# Mutating a nanobody against a CSD domain-containing protein

The target is a CSD domain-containing protein: MSETVTGTVKWFNETKGFGFIQADSGQDVFAHFSEIQSNGFKVLNEGQRVKFVLGQGKKGPQATTITVI

The starting nanobody, numbered sequentially like the target: AVQLQASGGGFVQPGGSLRLSCAASGFTFSSSQFGWFRQAPGKEREFVSAINILYGFTYYADSVKGRFTISRDNSKNTVYLQMNSLRAEDTATYYCARLVYGPSGSSGRRTATIVWGQGTQVTVSS

All structures and outcomes here are computed predictions, judged at the binding interface, rather than measurements.

## G35Y, Y59Q and A112L

Following G35Y, Y59Q and A112L, the nanobody is predicted to bind far less tightly. In the parent sequence, Y59 of CDR2 lies against target F33, F41 and K42 and hydrogen-bonds to the K42 backbone, while G35 and A112 only graze the target. The variant cannot be placed reliably. Glutamine probably gives up useful aromatic packing, and the two larger residues may crowd their surroundings. We keep the starting sequence.

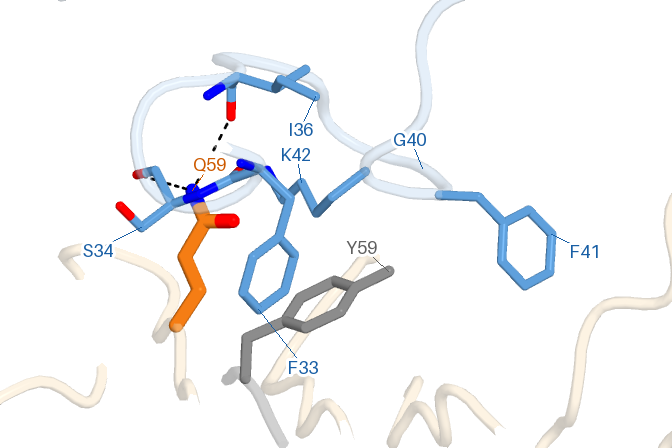
Y59Q near target F33, F41 and K42, with the old side chain gray, the new one orange and target residues blue. Throughout, dashed lines are the polar contacts of just the one model drawn; the text goes by what most predictions agree on, which may be fewer bonds.

## Q33R and F57Y

Given Q33R and F57Y, the variant is expected to fall short of the parent sequence in binding. Binder Q33 rests on target F41 and hydrogen-bonds to the E14 backbone, and binder F57 covers target K16, G17 and F33. No dependable complex emerges for the variant. Either a charge beside target F41 or an extra hydroxyl on the binder's ring could be responsible, and neither mutation is kept.

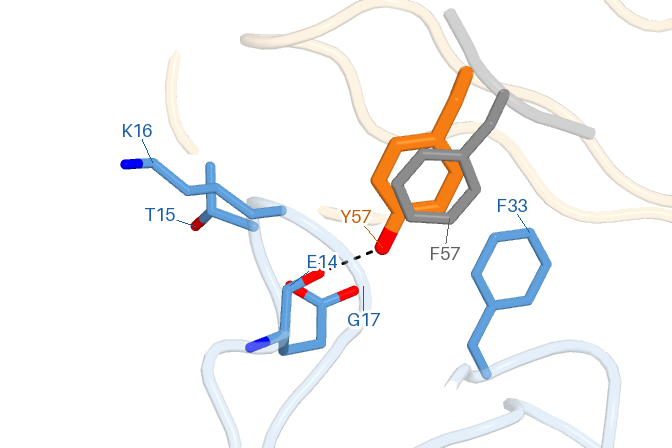
F57Y beside target K16, G17 and F33.

## N52L and L99A

N52L with L99A is a probable improvement. Binder position 52 trades a hydrogen bond to the target's T15 backbone for packing against target F33, a natural partner for leucine. In CDR3, the smaller A99 keeps target F41 but no longer reaches V43.

Elsewhere, the backbones of binder S31 and R110 gain hydrogen bonds to target T15 and E46 respectively, and binder T111 meets target N45. Binder Y55 and F57 lose target T15 and G17. The loops may be settling differently, though neither mutation can be credited alone. Both enter the parent sequence.

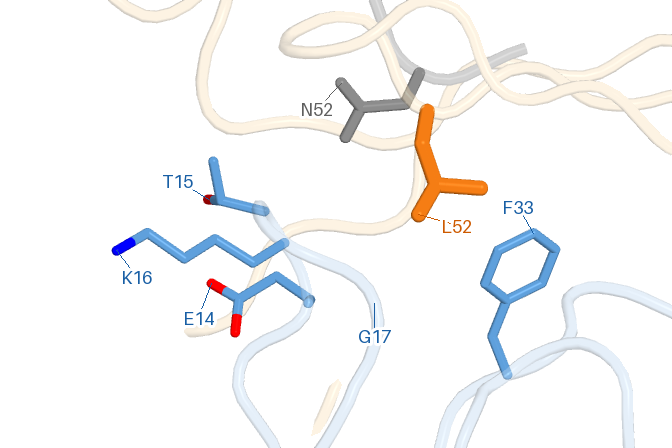
N52L near target T15, G17 and F33.

## F34M, L54A and F57Y

Swapping in F34M, L54A and F57Y is predicted to leave an about equally good binder. Binder position 34 only brushes target F41 with either side chain. A54 gives up most of the leucine's contact with target T15, but binder Y55 picks that residue up, perhaps compensating. Y57 sits on target F33 as the phenylalanine does, which casts suspicion on Q33R in the earlier pair. The parent sequence is unchanged.

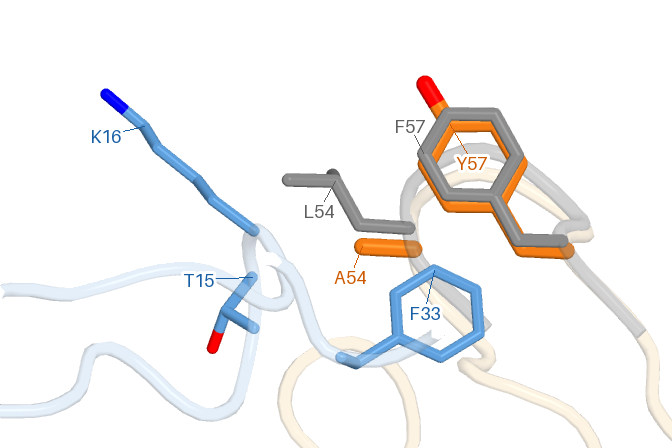
F57Y and L54A with target T15, K16 and F33.

## L52W and A112L

Following L52W and A112L, the nanobody is expected to bind less tightly. W52 spreads beyond target F33 onto E14, T15 and G17, L112 adds target V43, and binder Y55 gains a hydrogen bond to the target's K16 backbone. However, binder Y59 leaves target F33, and the backbone bonds from binder S31 and R110 to target T15 and E46 disappear. The added bulk seems to displace more useful contacts than it makes, and both mutations are dropped.

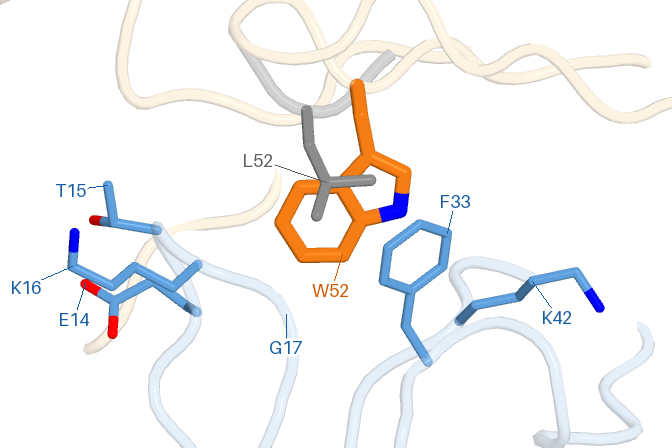
L52W among target E14, T15, G17 and F33.

## L52D and A112V

Given L52D and A112V, predicted binding falls far short of the parent sequence. D52 contacts target T15 instead of F33, and V112 loses the alanine's backbone hydrogen bond to target N45. Binder Y55 and F57 recover target T15 and G17, while the contacts acquired earlier by binder S31, R110 and T111 vanish. A carboxylate is plausibly a poor neighbour for an aromatic face, and branched valine may disturb CDR3. Neither is retained.

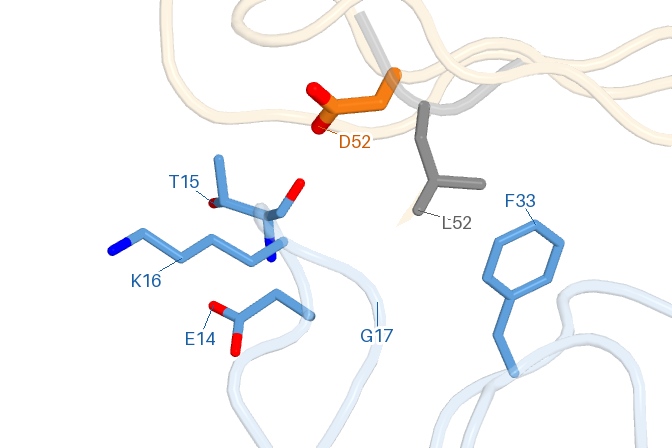
L52D alongside target T15, K16 and F33.

## Q33R and F34M

Q33R with F34M is a probable impairment, and a large one. In this parent sequence, Q33 lies on target F41 and hydrogen-bonds to the K42 backbone, while binder F34 hardly reaches the target. The variant has no trustworthy binding geometry. Since F34M is tolerated in another combination, arginine is the likelier cause, perhaps because it puts a long, positive side chain near target F41 and K42. The parent sequence stands.

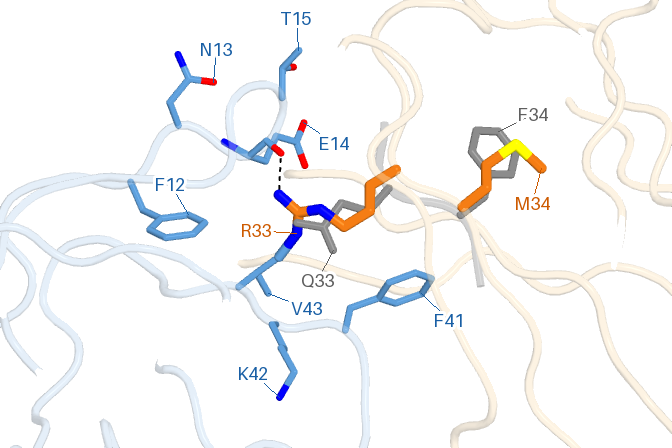
Q33R and F34M near target E14, F41 and K42.

## Y59F and Y101W

Swapping in Y59F and Y101W is predicted to make a much weaker binder. Each tyrosine combines packing with a hydrogen bond to the target's backbone, Y59 to K42 and Y101 to L44. The mutations remove both hydroxyls and enlarge the ring next to target E14 and V43. With the variant's position uncertain, we cannot separate lost hydrogen bonding from crowding. Both tyrosines stay.

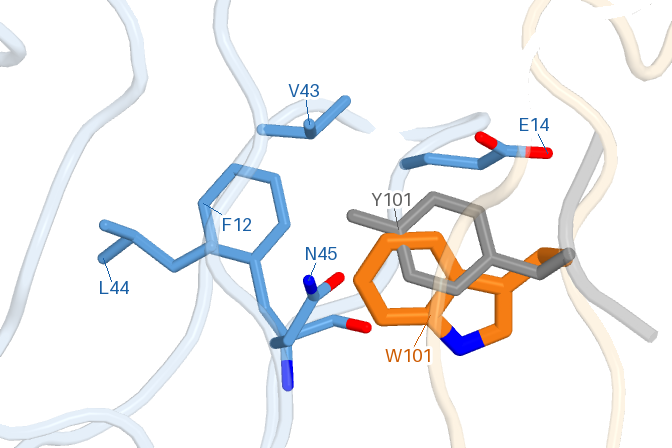
Y101W beside target E14, V43 and L44.

## Q33R, T113E and I114T

Following Q33R, T113E and I114T, the nanobody is expected to bind far less tightly. Binder Q33 and I114 both contact target F41, whereas T113 has no stable partner on the target. The variant finds no convincing fit, possibly because arginine and threonine make that ring's surroundings too polar. Q33R again accompanies a loss, although it has not been tested alone. All three are discarded.

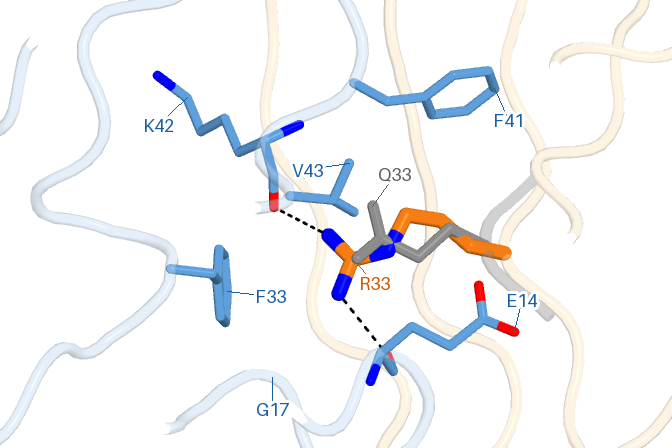
Q33R with target F41, K42 and V43.

## F29I, G105S and T113R

Given F29I, G105S and T113R, the variant is expected to roughly equal the parent sequence in binding. None of these binder positions holds a lasting target contact before or after mutation, which probably explains the indifference. Belonging to a CDR does not by itself put a residue in the interface. None is carried forward.

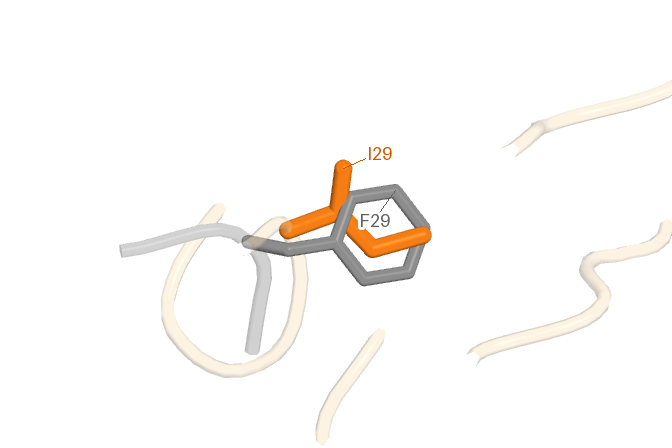
F29I, with no target residue close enough to be drawn.

## L52V, L54T and T111H

Together, L52V, L54T and T111H are a probable impairment. V52 still meets target F33, and H111 still meets target N45. T54 replaces packing on target T15 with a hydrogen bond to its backbone, while binder S31 loses its own bond to T15. The new polar contact may not repay those losses, but the contacts single out no one mutation. We keep the parent sequence.

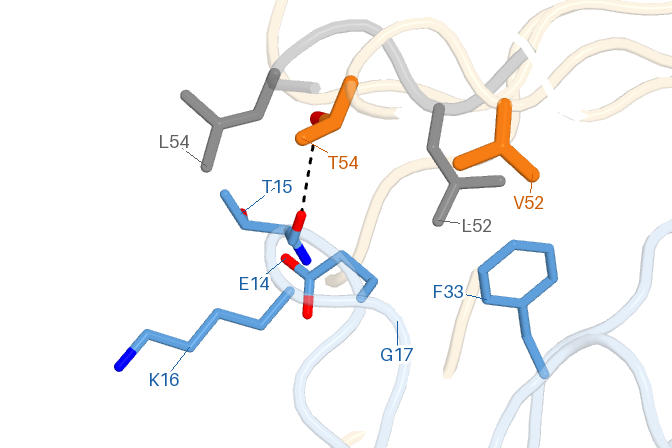
L52V and L54T near target T15 and F33.

## Q33L and P103R

Swapping in Q33L and P103R is predicted to give a stronger binder. L33 gives up glutamine's hydrogen bond to the target's K42 backbone but stays on F41, where a nonpolar side chain should be cheaper to bury. R103 forms a salt bridge with target E46, recruiting a CDR3 position that makes no consistent contact as proline. Either or both could supply the gain, and both join the parent sequence.

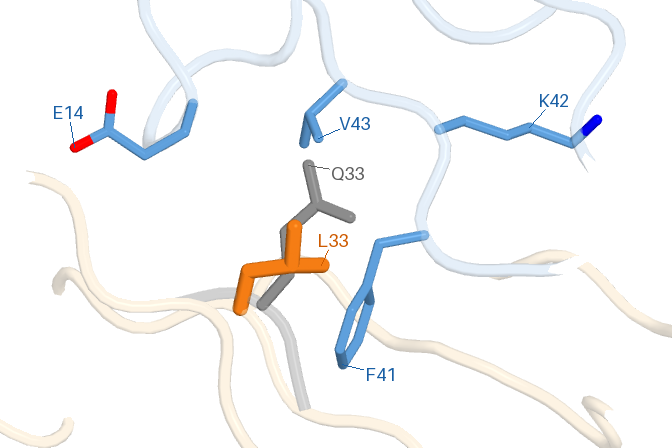
Q33L beside target F41, K42 and V43.

## S31Y and R110N

Following S31Y and R110N, the nanobody is predicted to bind less tightly. Y31 keeps the backbone hydrogen bond to target T15 and adds packing there. Binder R110 makes a salt bridge with target E14 and hydrogen bonds to the F12 backbone and E46; of these, N110 retains only the backbone-to-backbone bond with E46. Losing arginine's reach and charge is the likelier explanation. Neither mutation is adopted.

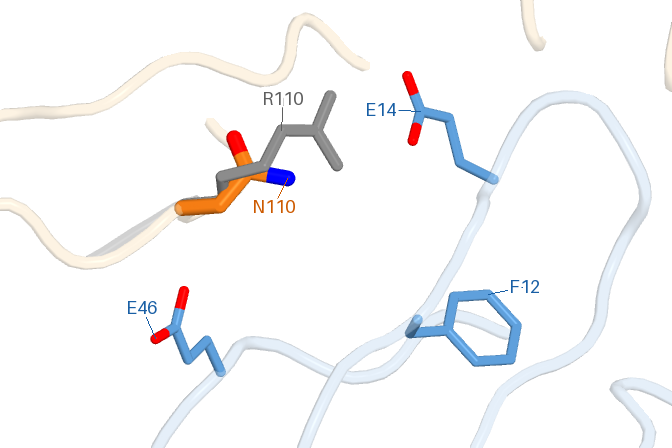
R110N with target F12, E14 and E46.

## F34W, A99E and Y101K

Given F34W, A99E and Y101K, the variant is expected to fall far below the parent sequence in binding. Binder A99 sits against target F41, Y101 covers target E14 and V43, and F34 is marginal to the interface. The new contacts cannot be assigned with confidence. Two charges beside a largely hydrophobic patch would probably be costly to desolvate, and tryptophan may also strain the nanobody itself. All three are set aside.

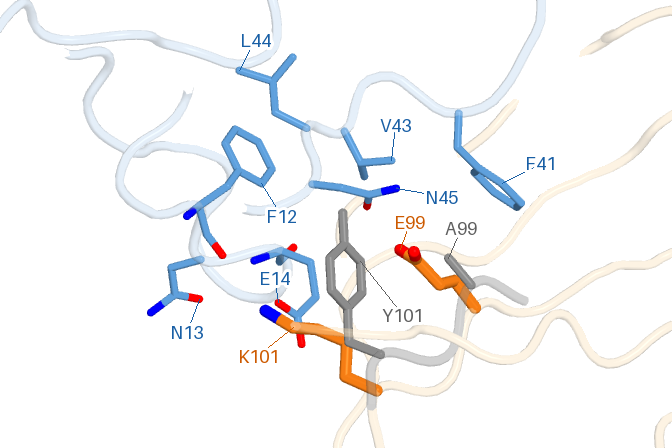
Y101K and A99E laid onto the pose of the parent sequence, near target E14, F41 and V43.

## S31T, Y101L and T111V

The combination of S31T, Y101L and T111V is a probable improvement. T31 retains the backbone hydrogen bond to target T15 and adds packing, plausibly through its extra methyl. L101 keeps target E14 and V43 without tyrosine's bond to the L44 backbone, so that bond appears dispensable here. V111 lies on target N45 as threonine does.

Binder F37 loses target G40, and binder R110 loses one hydrogen bond to target E46. Compact nonpolar packing may outweigh these losses, though the individual contributions are unresolved. This variant becomes the parent sequence.

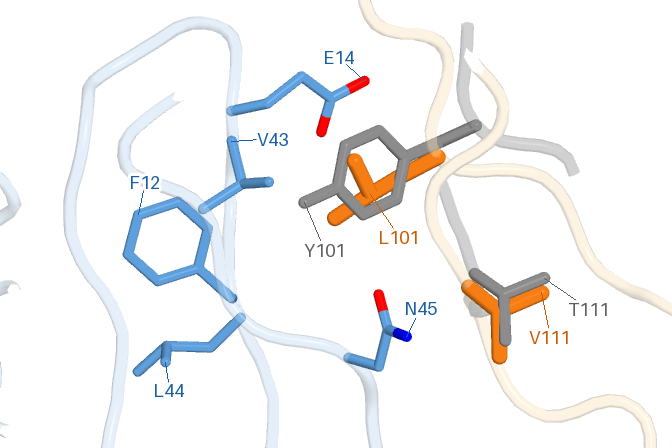
Y101L and T111V near target E14, V43, L44 and N45.

## F57L and T113E

Swapping in F57L and T113E is predicted to leave a far weaker binder. L57 still touches target F33, and binder position 113 remains off the interface. Binder F37 regains target G40, but binder L52 loses target F33, L101 loses target V43, and R110 loses its backbone pairing with target E46. The ring at 57 may support neighbouring contacts, or glutamate may perturb CDR3; these changes do not tell us which. Neither is kept.

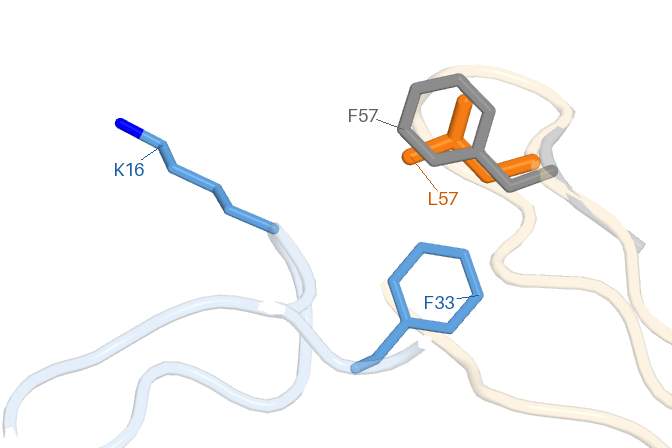
F57L beside target K16 and F33.

## S31T, Q33L, N52L, L99A, Y101L, P103R and T111V together

The best design carries these seven mutations. Its interface is modelled with confidence, and it is predicted to bind far better than the starting nanobody.

Its sequence is: AVQLQASGGGFVQPGGSLRLSCAASGFTFSTSLFGWFRQAPGKEREFVSAILILYGFTYYADSVKGRFTISRDNSKNTVYLQMNSLRAEDTATYYCARAVLGRSGSSGRRVATIVWGQGTQVTVSS

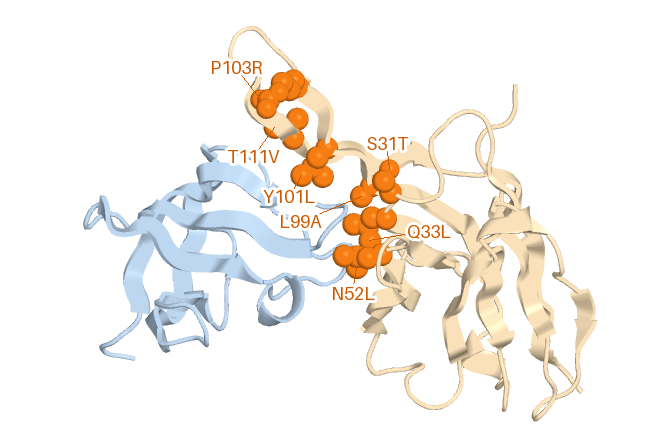
The whole final complex, with the target pale blue, the binder pale orange and side chains that differ from the start as orange spheres.

## What this target wants from a binder

The predictions favor a nonpolar enclosure for target F41, built from binder L33, F37, A50, A97, A99 and I114, with F47 covering target N39 and G40. Around target F33 they favor leucine at binder position 52, an aromatic ring at 57, and Y59, which also hydrogen-bonds to the target's K42 backbone. Modest side chains suit the neighbouring surface, with binder T31 and L54 on target T15, L101 on target E14 and V43, and V111 on target N45.

Positive charge is favored where it has an acidic partner, as with binder R103 at target E46 and binder R110 at target E14. The backbone hydrogen bonds from binder positions 31, 110 and 112 also look worth preserving.

The predictions argue against charges at binder positions 33, 52 and 99, next to the target's phenylalanines, and against tryptophan at 52 or 101, enlarging A112 or shortening R110. Because every variant combines mutations, these preferences for individual positions remain inferences.